# Fitting a nanobody to a ribonuclease P protein

This site on the ribonuclease P protein component of an Actinomycetes bacterium poses a mixed chemical problem. Nonpolar side chains and a strand's backbone lie among arginines, lysines and glutamates, so a binder must cover greasy surface without leaving buried polar groups unpaired. All structures and outcomes here were computed, not measured.

Target sequence: MLDRANRLVRGDDFRKIMRAGKKQSTSHLVGYRLIEEDHPKKFGFVVSKASGGAVKRNLLKRRLRSLVRKQLESFPTGSQVVLRTLPGSADLDFQQLSADFEKVCGLK

Starting nanobody: DVQLVESGGGLVQAGGSLGLSCAASGTIGEIVEQGWYRQAPGKQREMVATSNSDGTINYADSAKGRFTISRDNAKNTVYLQMNSLKPEDTAVYYCNYFISYNPYWVKAYWGQGTQVTVSS

Predicted starting complex, target first:
Amino acid sequence: MLDRANRLVRGDDFRKIMRAGKKQSTSHLVGYRLIEEDHPKKFGFVVSKASGGAVKRNLLKRRLRSLVRKQLESFPTGSQVVLRTLPGSADLDFQQLSADFEKVCGLK
Amino acid sequence: DVQLVESGGGLVQAGGSLGLSCAASGTIGEIVEQGWYRQAPGKQREMVATSNSDGTINYADSAKGRFTISRDNAKNTVYLQMNSLKPEDTAVYYCNYFISYNPYWVKAYWGQGTQVTVSS
Repeated sequence: MLDRANRLVRGDDFRKIMRAGKKQSTSHLVGYRLIEEDHPKKFGFVVSKASGGAVKRNLLKRRLRSLVRKQLESFPTGSQVVLRTLPGSADLDFQQLSADFEKVCGLK
Repeated sequence: DVQLVESGGGLVQAGGSLGLSCAASGTIGEIVEQGWYRQAPGKQREMVATSNSDGTINYADSAKGRFTISRDNAKNTVYLQMNSLKPEDTAVYYCNYFISYNPYWVKAYWGQGTQVTVSS
């Protein structure tokens, strides 16, 4: 359960973070990382049709939200993060997805 | 740390011009992007213009053709020339720098804002 207060909603915010944030990729995920010190931590998800069918994309989004929730305290204060999925990401097992997630989010 | 100092705001009649500037001082890391945002009463803050270190410049549709962003890298200063001003441009204008000090994060810095008021 990722709280609404921790979700990016404005298209302008997605564009800002993807334009100016630190970009890091794996073969299946891209992360964009920005600090806005006076804001709550916020996370956005871009799950493309290339990642799979609607059922797979919905499951993938839920898995990513769960990973964010589990590690919310590990993110720096003010974190603004966009996660974009690449082809094949919906077919990863949990361990692989978790490892890719940690890498693109700058977590150990 | 970084301090941003804005100047150039004020009152101007419709059709007029204003130039804004914003200088950064302190320990300046790698500047990734500089920009201007604005917030009118009752509205959310919106992008006006950005200048990325890769040379990319973006303008909001409302600013295109009338506003020009420029930078002076030697002075760590970003400018916004605003021409053909309209009452709809009335807002508090904020300068913004995105600066990186490590390979993991970019940090946003904001000025305190300068009022621009355009009378009809």

Residues are numbered sequentially along each chain, not by an antibody scheme. Every swap was in the binder, and each mutant was compared with the reference, the best design up to that point.

1. F98D and W105I changed two aromatic residues in the CDR3 loop. F98 had rested against target K16, A20 and L34, and W105 against target R33, L34, I35, P76, S79 and V81. Predicted binding came out far weaker than for the reference. No reliable pose emerged. Lost nonpolar contact was a plausible cause, but the swaps' effects could not be separated.

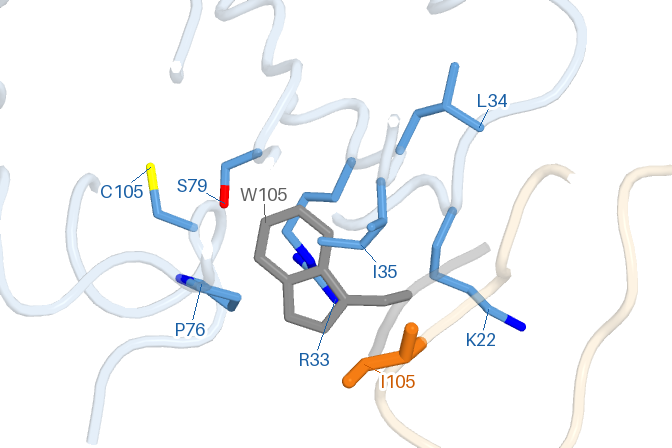
W105I is overlaid on the reference pose, with the old side chain gray, the new one orange, and target residues including L34, I35 and P76 blue. In every panel, a dashed line is a polar contact in that particular model; a bond that most other predictions lack is treated as absent in the text.

2. N102D altered a CDR3 residue that grazed target K22, while W105V shrank the side chain lying against target I35 and P76. Carrying both, the binder was predicted to bind far worse than the reference. Its placement was uncertain. Valine probably could not span tryptophan's patch, though the added charge may also have mattered.

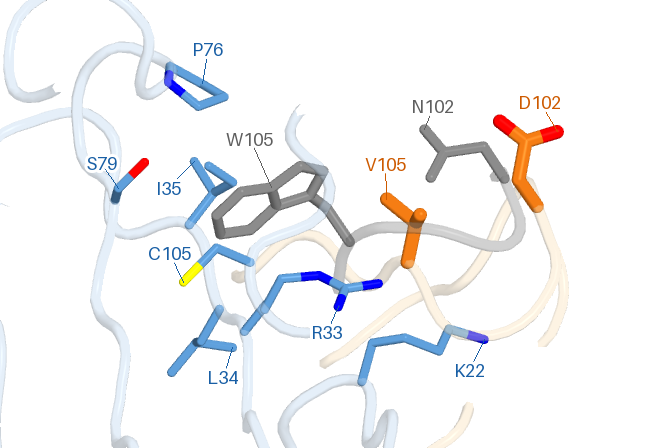
W105V and N102D are overlaid on the reference pose beside target K22, I35 and P76.

3. F98W enlarged the ring that lay against target K16, A20 and L34. Predicted affinity went down sharply. There was no dependable structure to inspect, but this space between the target's helix and strand may have been too tight for an indole.

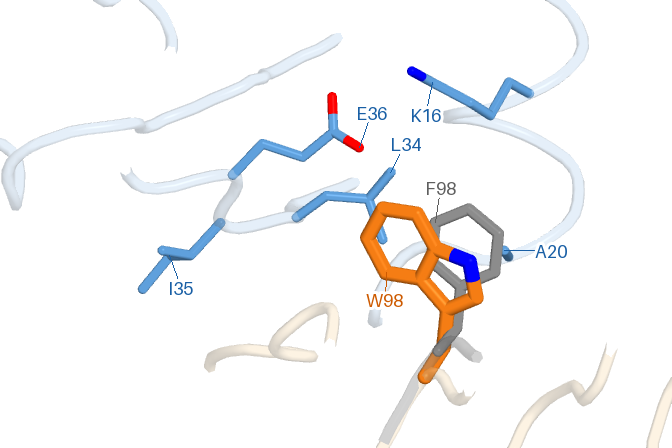
F98W is shown with target K16, A20 and L34.

4. W105Y put a different aromatic where tryptophan had reached from target R33 to V81. This form performed far worse than the reference in the prediction. Its contacts could not be assigned. Aromatic character was apparently insufficient without the indole's size and shape.

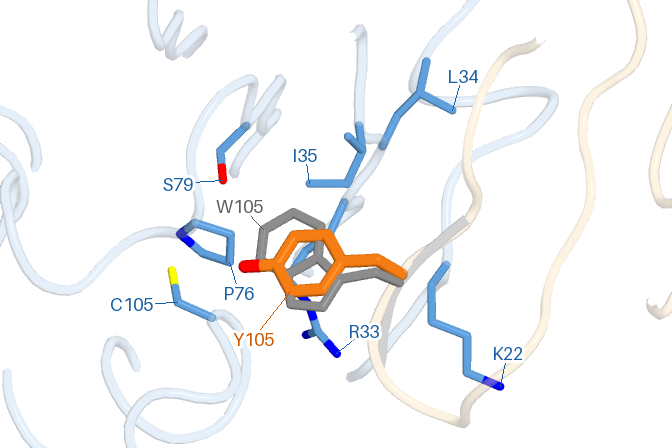
W105Y is shown with target R33, I35, P76 and S79.

5. V106Y replaced a CDR3 valine that touched target G21, K22 and L34 and shared a backbone hydrogen bond with target I35. The mutant lost much of its predicted affinity. No convincing pose was found, perhaps because a bulky ring held the two backbones apart.

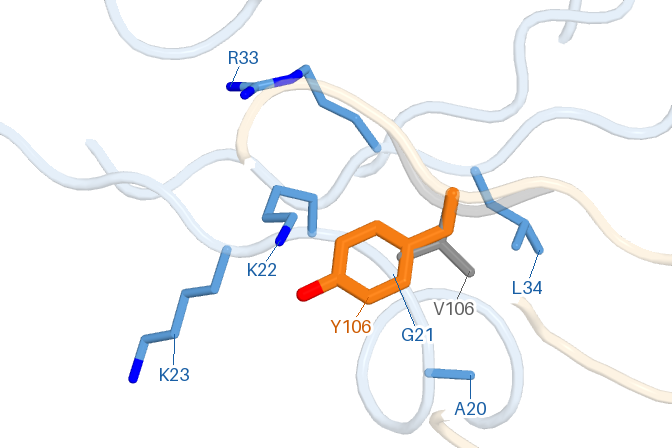
V106Y is overlaid on the reference pose near target G21, K22 and L34.

6. E33W removed a CDR1 salt bridge to target R19, and A108Y enlarged a CDR3 alanine that touched target E36 and paired backbones with target I35. Together they were expected to weaken binding greatly. Crowding at either position was possible, but no trustworthy pose was available to check.

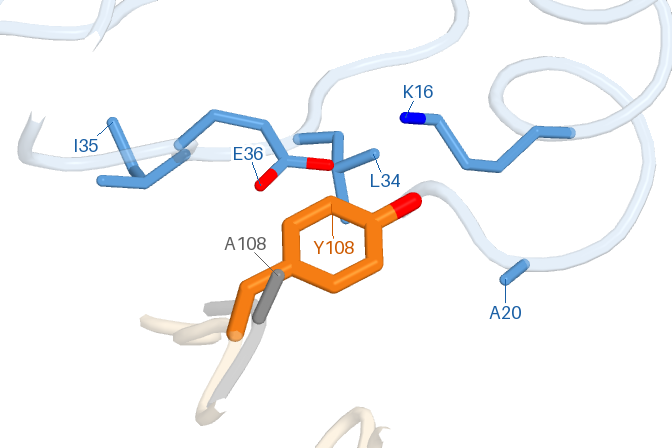
A108Y is overlaid on the reference pose near target I35 and E36.

7. K107Q neutralized a CDR3 lysine that lay along target I35 and formed a salt bridge with target E37. Computed binding came out far weaker than for the reference. The complex was poorly defined. Glutamine can hydrogen-bond but cannot form an ion pair, so the charge probably mattered.

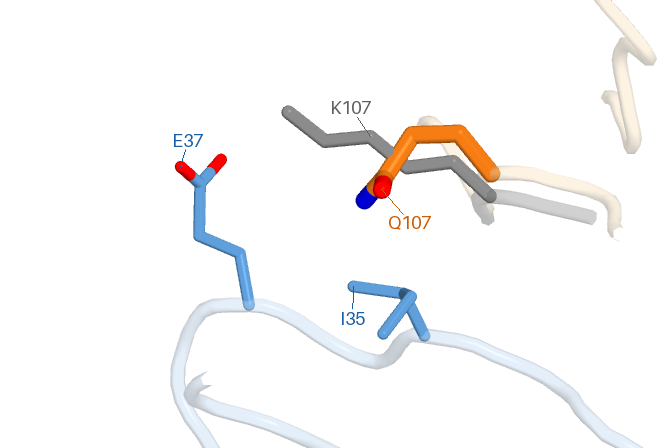
K107Q is overlaid on the reference pose beside target I35 and E37.

8. P103L replaced a CDR3 proline that only brushed target K22 and R33. With leucine there, the binder was modelled to bind far worse than the reference. It could not be placed reliably. Such light contacts did not explain the loss, but proline's restricted backbone may have shaped the loop.

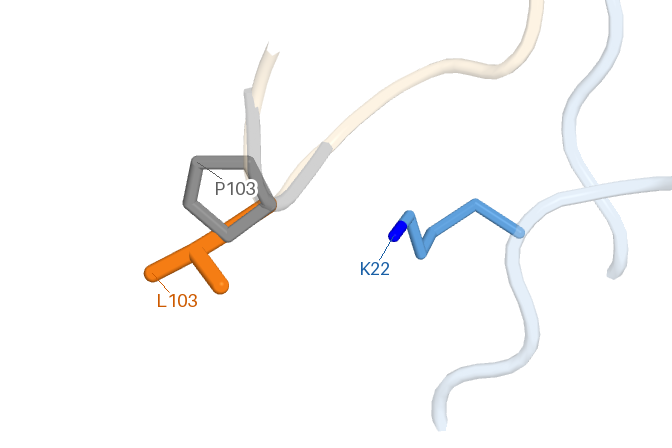
P103L is shown with target K22.

9. S100W enlarged a CDR3 serine that skimmed target K22, and W105H changed the ring covering target L34, I35 and P76. Predicted affinity fell steeply. No clear pose remained. Smaller, more polar histidine probably suited that patch poorly, although bulk at binder position 100 could have contributed.

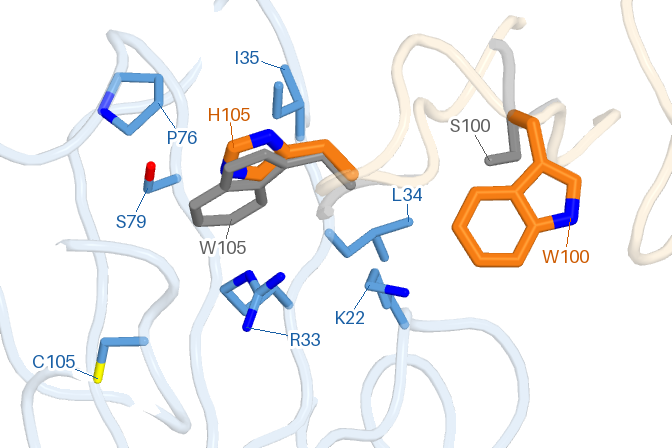
W105H and S100W are shown with target K22, L34, I35 and P76.

10. V106L added one carbon to the side chain beside target G21, K22 and L34. The leucine form was predicted to perform far worse than the reference. Its geometry was unresolved. Taken with V106Y, this suggested a need for valine's compact, strand-favoring shape.

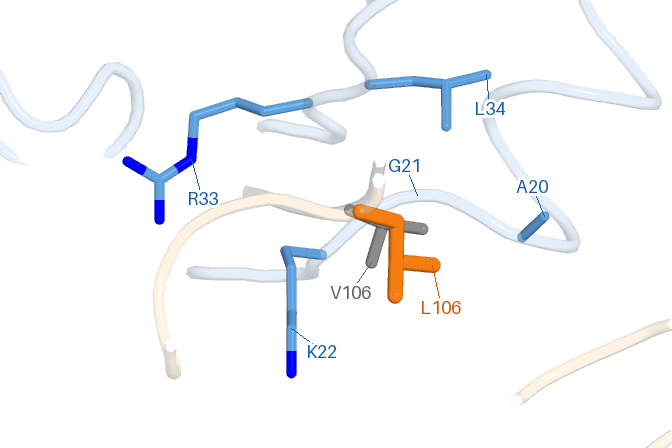
V106L is shown with target G21, K22 and L34.

11. E33G removed the CDR1 side chain that leaned on target R19 and paired with its charge. The mutant gained greatly in predicted affinity and became the reference. G33 made no steady target contact, binder Y37 lost its hydrogen bond to target R19, and binder N58 now touched that arginine. Glycine may have freed room for a better fit, which tryptophan would not have offered, though the contacts alone did not explain so large a gain.

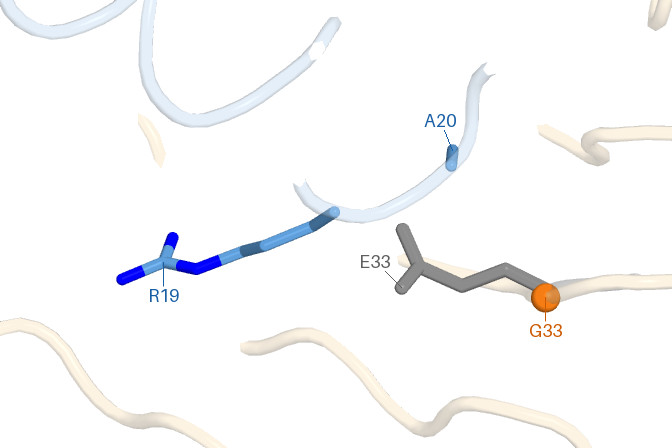
E33G is shown with target R19 and A20.

12. A108H replaced the alanine that touched target E36 and bonded to the backbone of target I35. The swap was expected to weaken binding. Histidine kept both contacts and added a hydrogen bond to target E36, but binder Q44 let go of target R10, and binder N58 of target R19. Accommodating the ring may have shifted the nanobody, trading distant contacts for a local one.

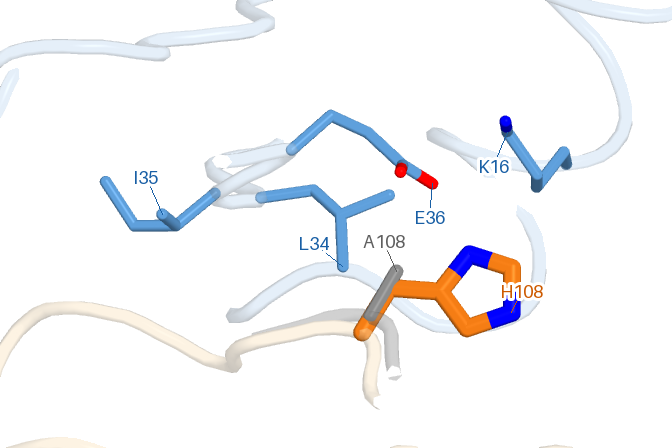
A108H is shown with target K16, I35 and E36.

13. N58Y changed the CDR2 asparagine resting against target R19. Predicted binding came out stronger than for the reference, and the swap was carried forward with E33G. Tyrosine touched the same arginine, probably offering its long chain and flat charged group a broader surface.

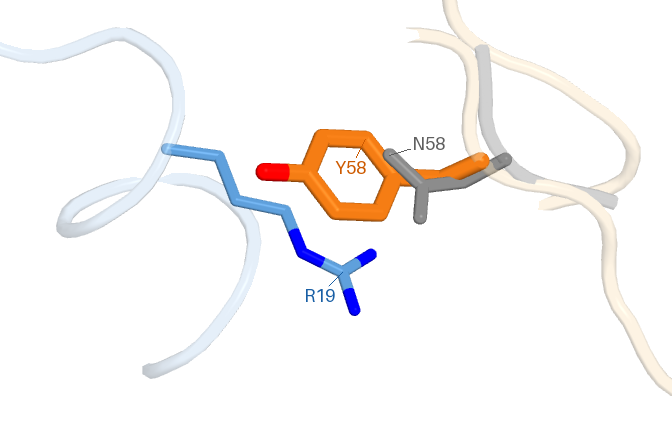
N58Y is shown with target R19.

14. W105G removed the indole, whose contacts now included target F75 alongside I35, P76 and their neighbors. Carrying glycine, the binder was predicted to bind far worse than the reference. No credible pose remained, consistent with leaving a central nonpolar patch uncovered.

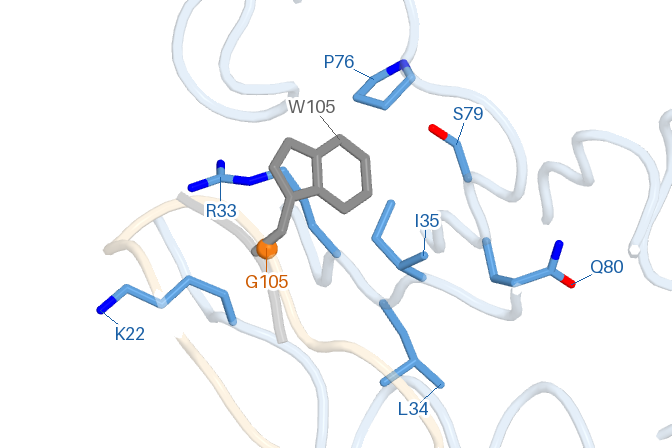
W105G is overlaid on the reference pose near target I35, P76 and S79.

15. N52Y replaced a CDR2 asparagine that hydrogen-bonded to the backbone of target R19, and Y104R a CDR3 tyrosine whose own backbone bonded to target R33. Predicted affinity went up, and both swaps joined the reference. Y52 lay against target R19 and A20. R104 kept the backbone bond and also reached target G106, touching it and hydrogen-bonding to its backbone. Either added contact, or both, could have supplied the gain.

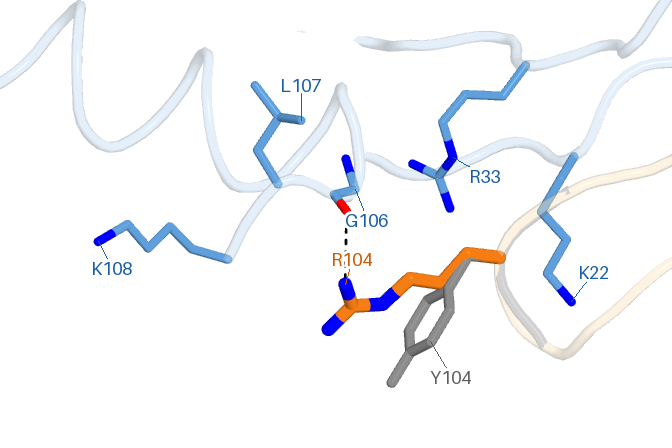
Y104R is shown with target R33, G106, L107 and K108.

16. Y101E put an acid in place of a CDR3 tyrosine that scarcely reached target I35. This form performed worse than the reference in the prediction. E101 had no lasting target contact. Binder D54 gained a salt bridge to target R19, and binder T56 and Y58 gained hydrogen bonds to it, but binder R104 and W105 lost their packing against target G106 and F75, respectively. The tyrosine may have braced CDR3.

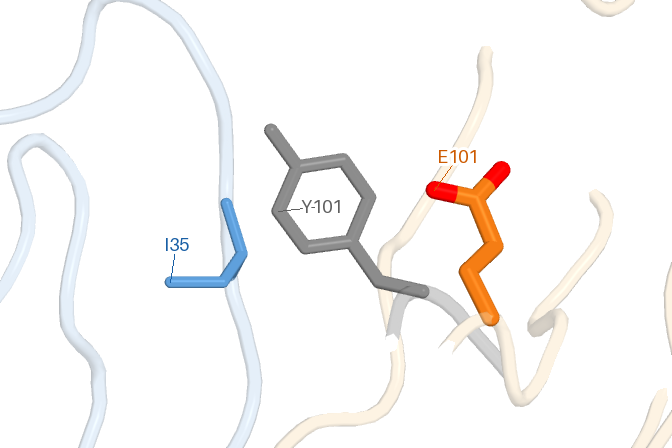
Y101E is shown with target I35.

17. Y52D replaced the ring against target R19 and A20, while A108Y changed the alanine paired with the backbone of target I35. The mutant lost a great deal of predicted affinity, so the reference stood. Its pose was uncertain. Crowding at binder position 108 would fit the earlier mutants, but losing Y52 could also have hurt.

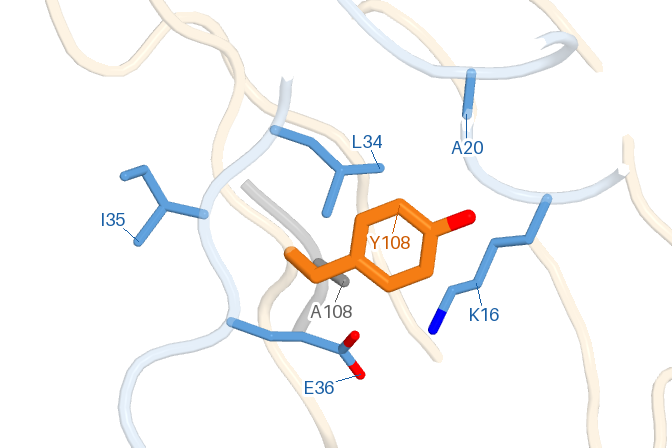
A108Y is shown with target K16, L34, I35 and E36.

The best design carried E33G, N52Y, N58Y and Y104R. Its interface was modelled with confidence, and its predicted binding was far stronger than at the start.

Final nanobody: DVQLVESGGGLVQAGGSLGLSCAASGTIGEIVGQGWYRQAPGKQREMVATSYSDGTIYYADSAKGRFTISRDNAKNTVYLQMNSLKPEDTAVYYCNYFISYNPRWVKAYWGQGTQVTVSS

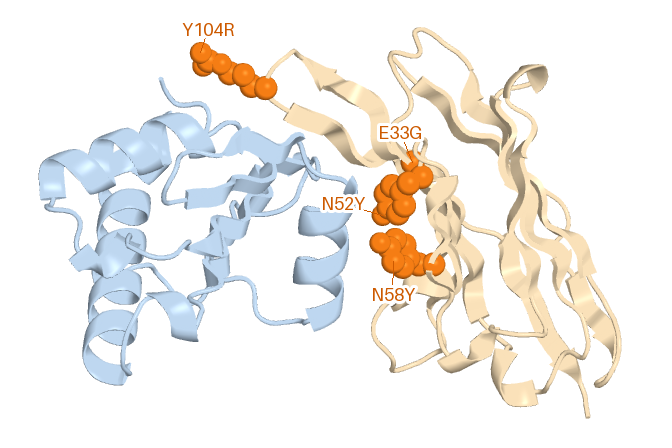
The final complex is shown with the target pale blue, the binder pale orange, and side chains that differ from the start as orange spheres.

The predictions favored a CDR3 fitted closely along the target strand around I35. On the binder, that meant tryptophan at 105 for the broad nonpolar patch, phenylalanine at 98, compact valine and alanine at 106 and 108 where the backbones paired, and a positive lysine at 107 facing target E37. Binder framework residues added untested polar contacts, Q44 and R45 with target R10 and W110 with target E36.

Around target R19, the predictions favored glycine at binder position 33 and tyrosine at 58. Tyrosine at 52 and arginine at 104 were favored as a pair. The changes to avoid were shrinking binder W105, enlarging F98, V106 or A108, neutralizing K107, and treating the lightly contacting Y101 and P103 as free to vary. Extra hydrogen bonds or salt bridges did not improve predicted binding when packing was lost elsewhere.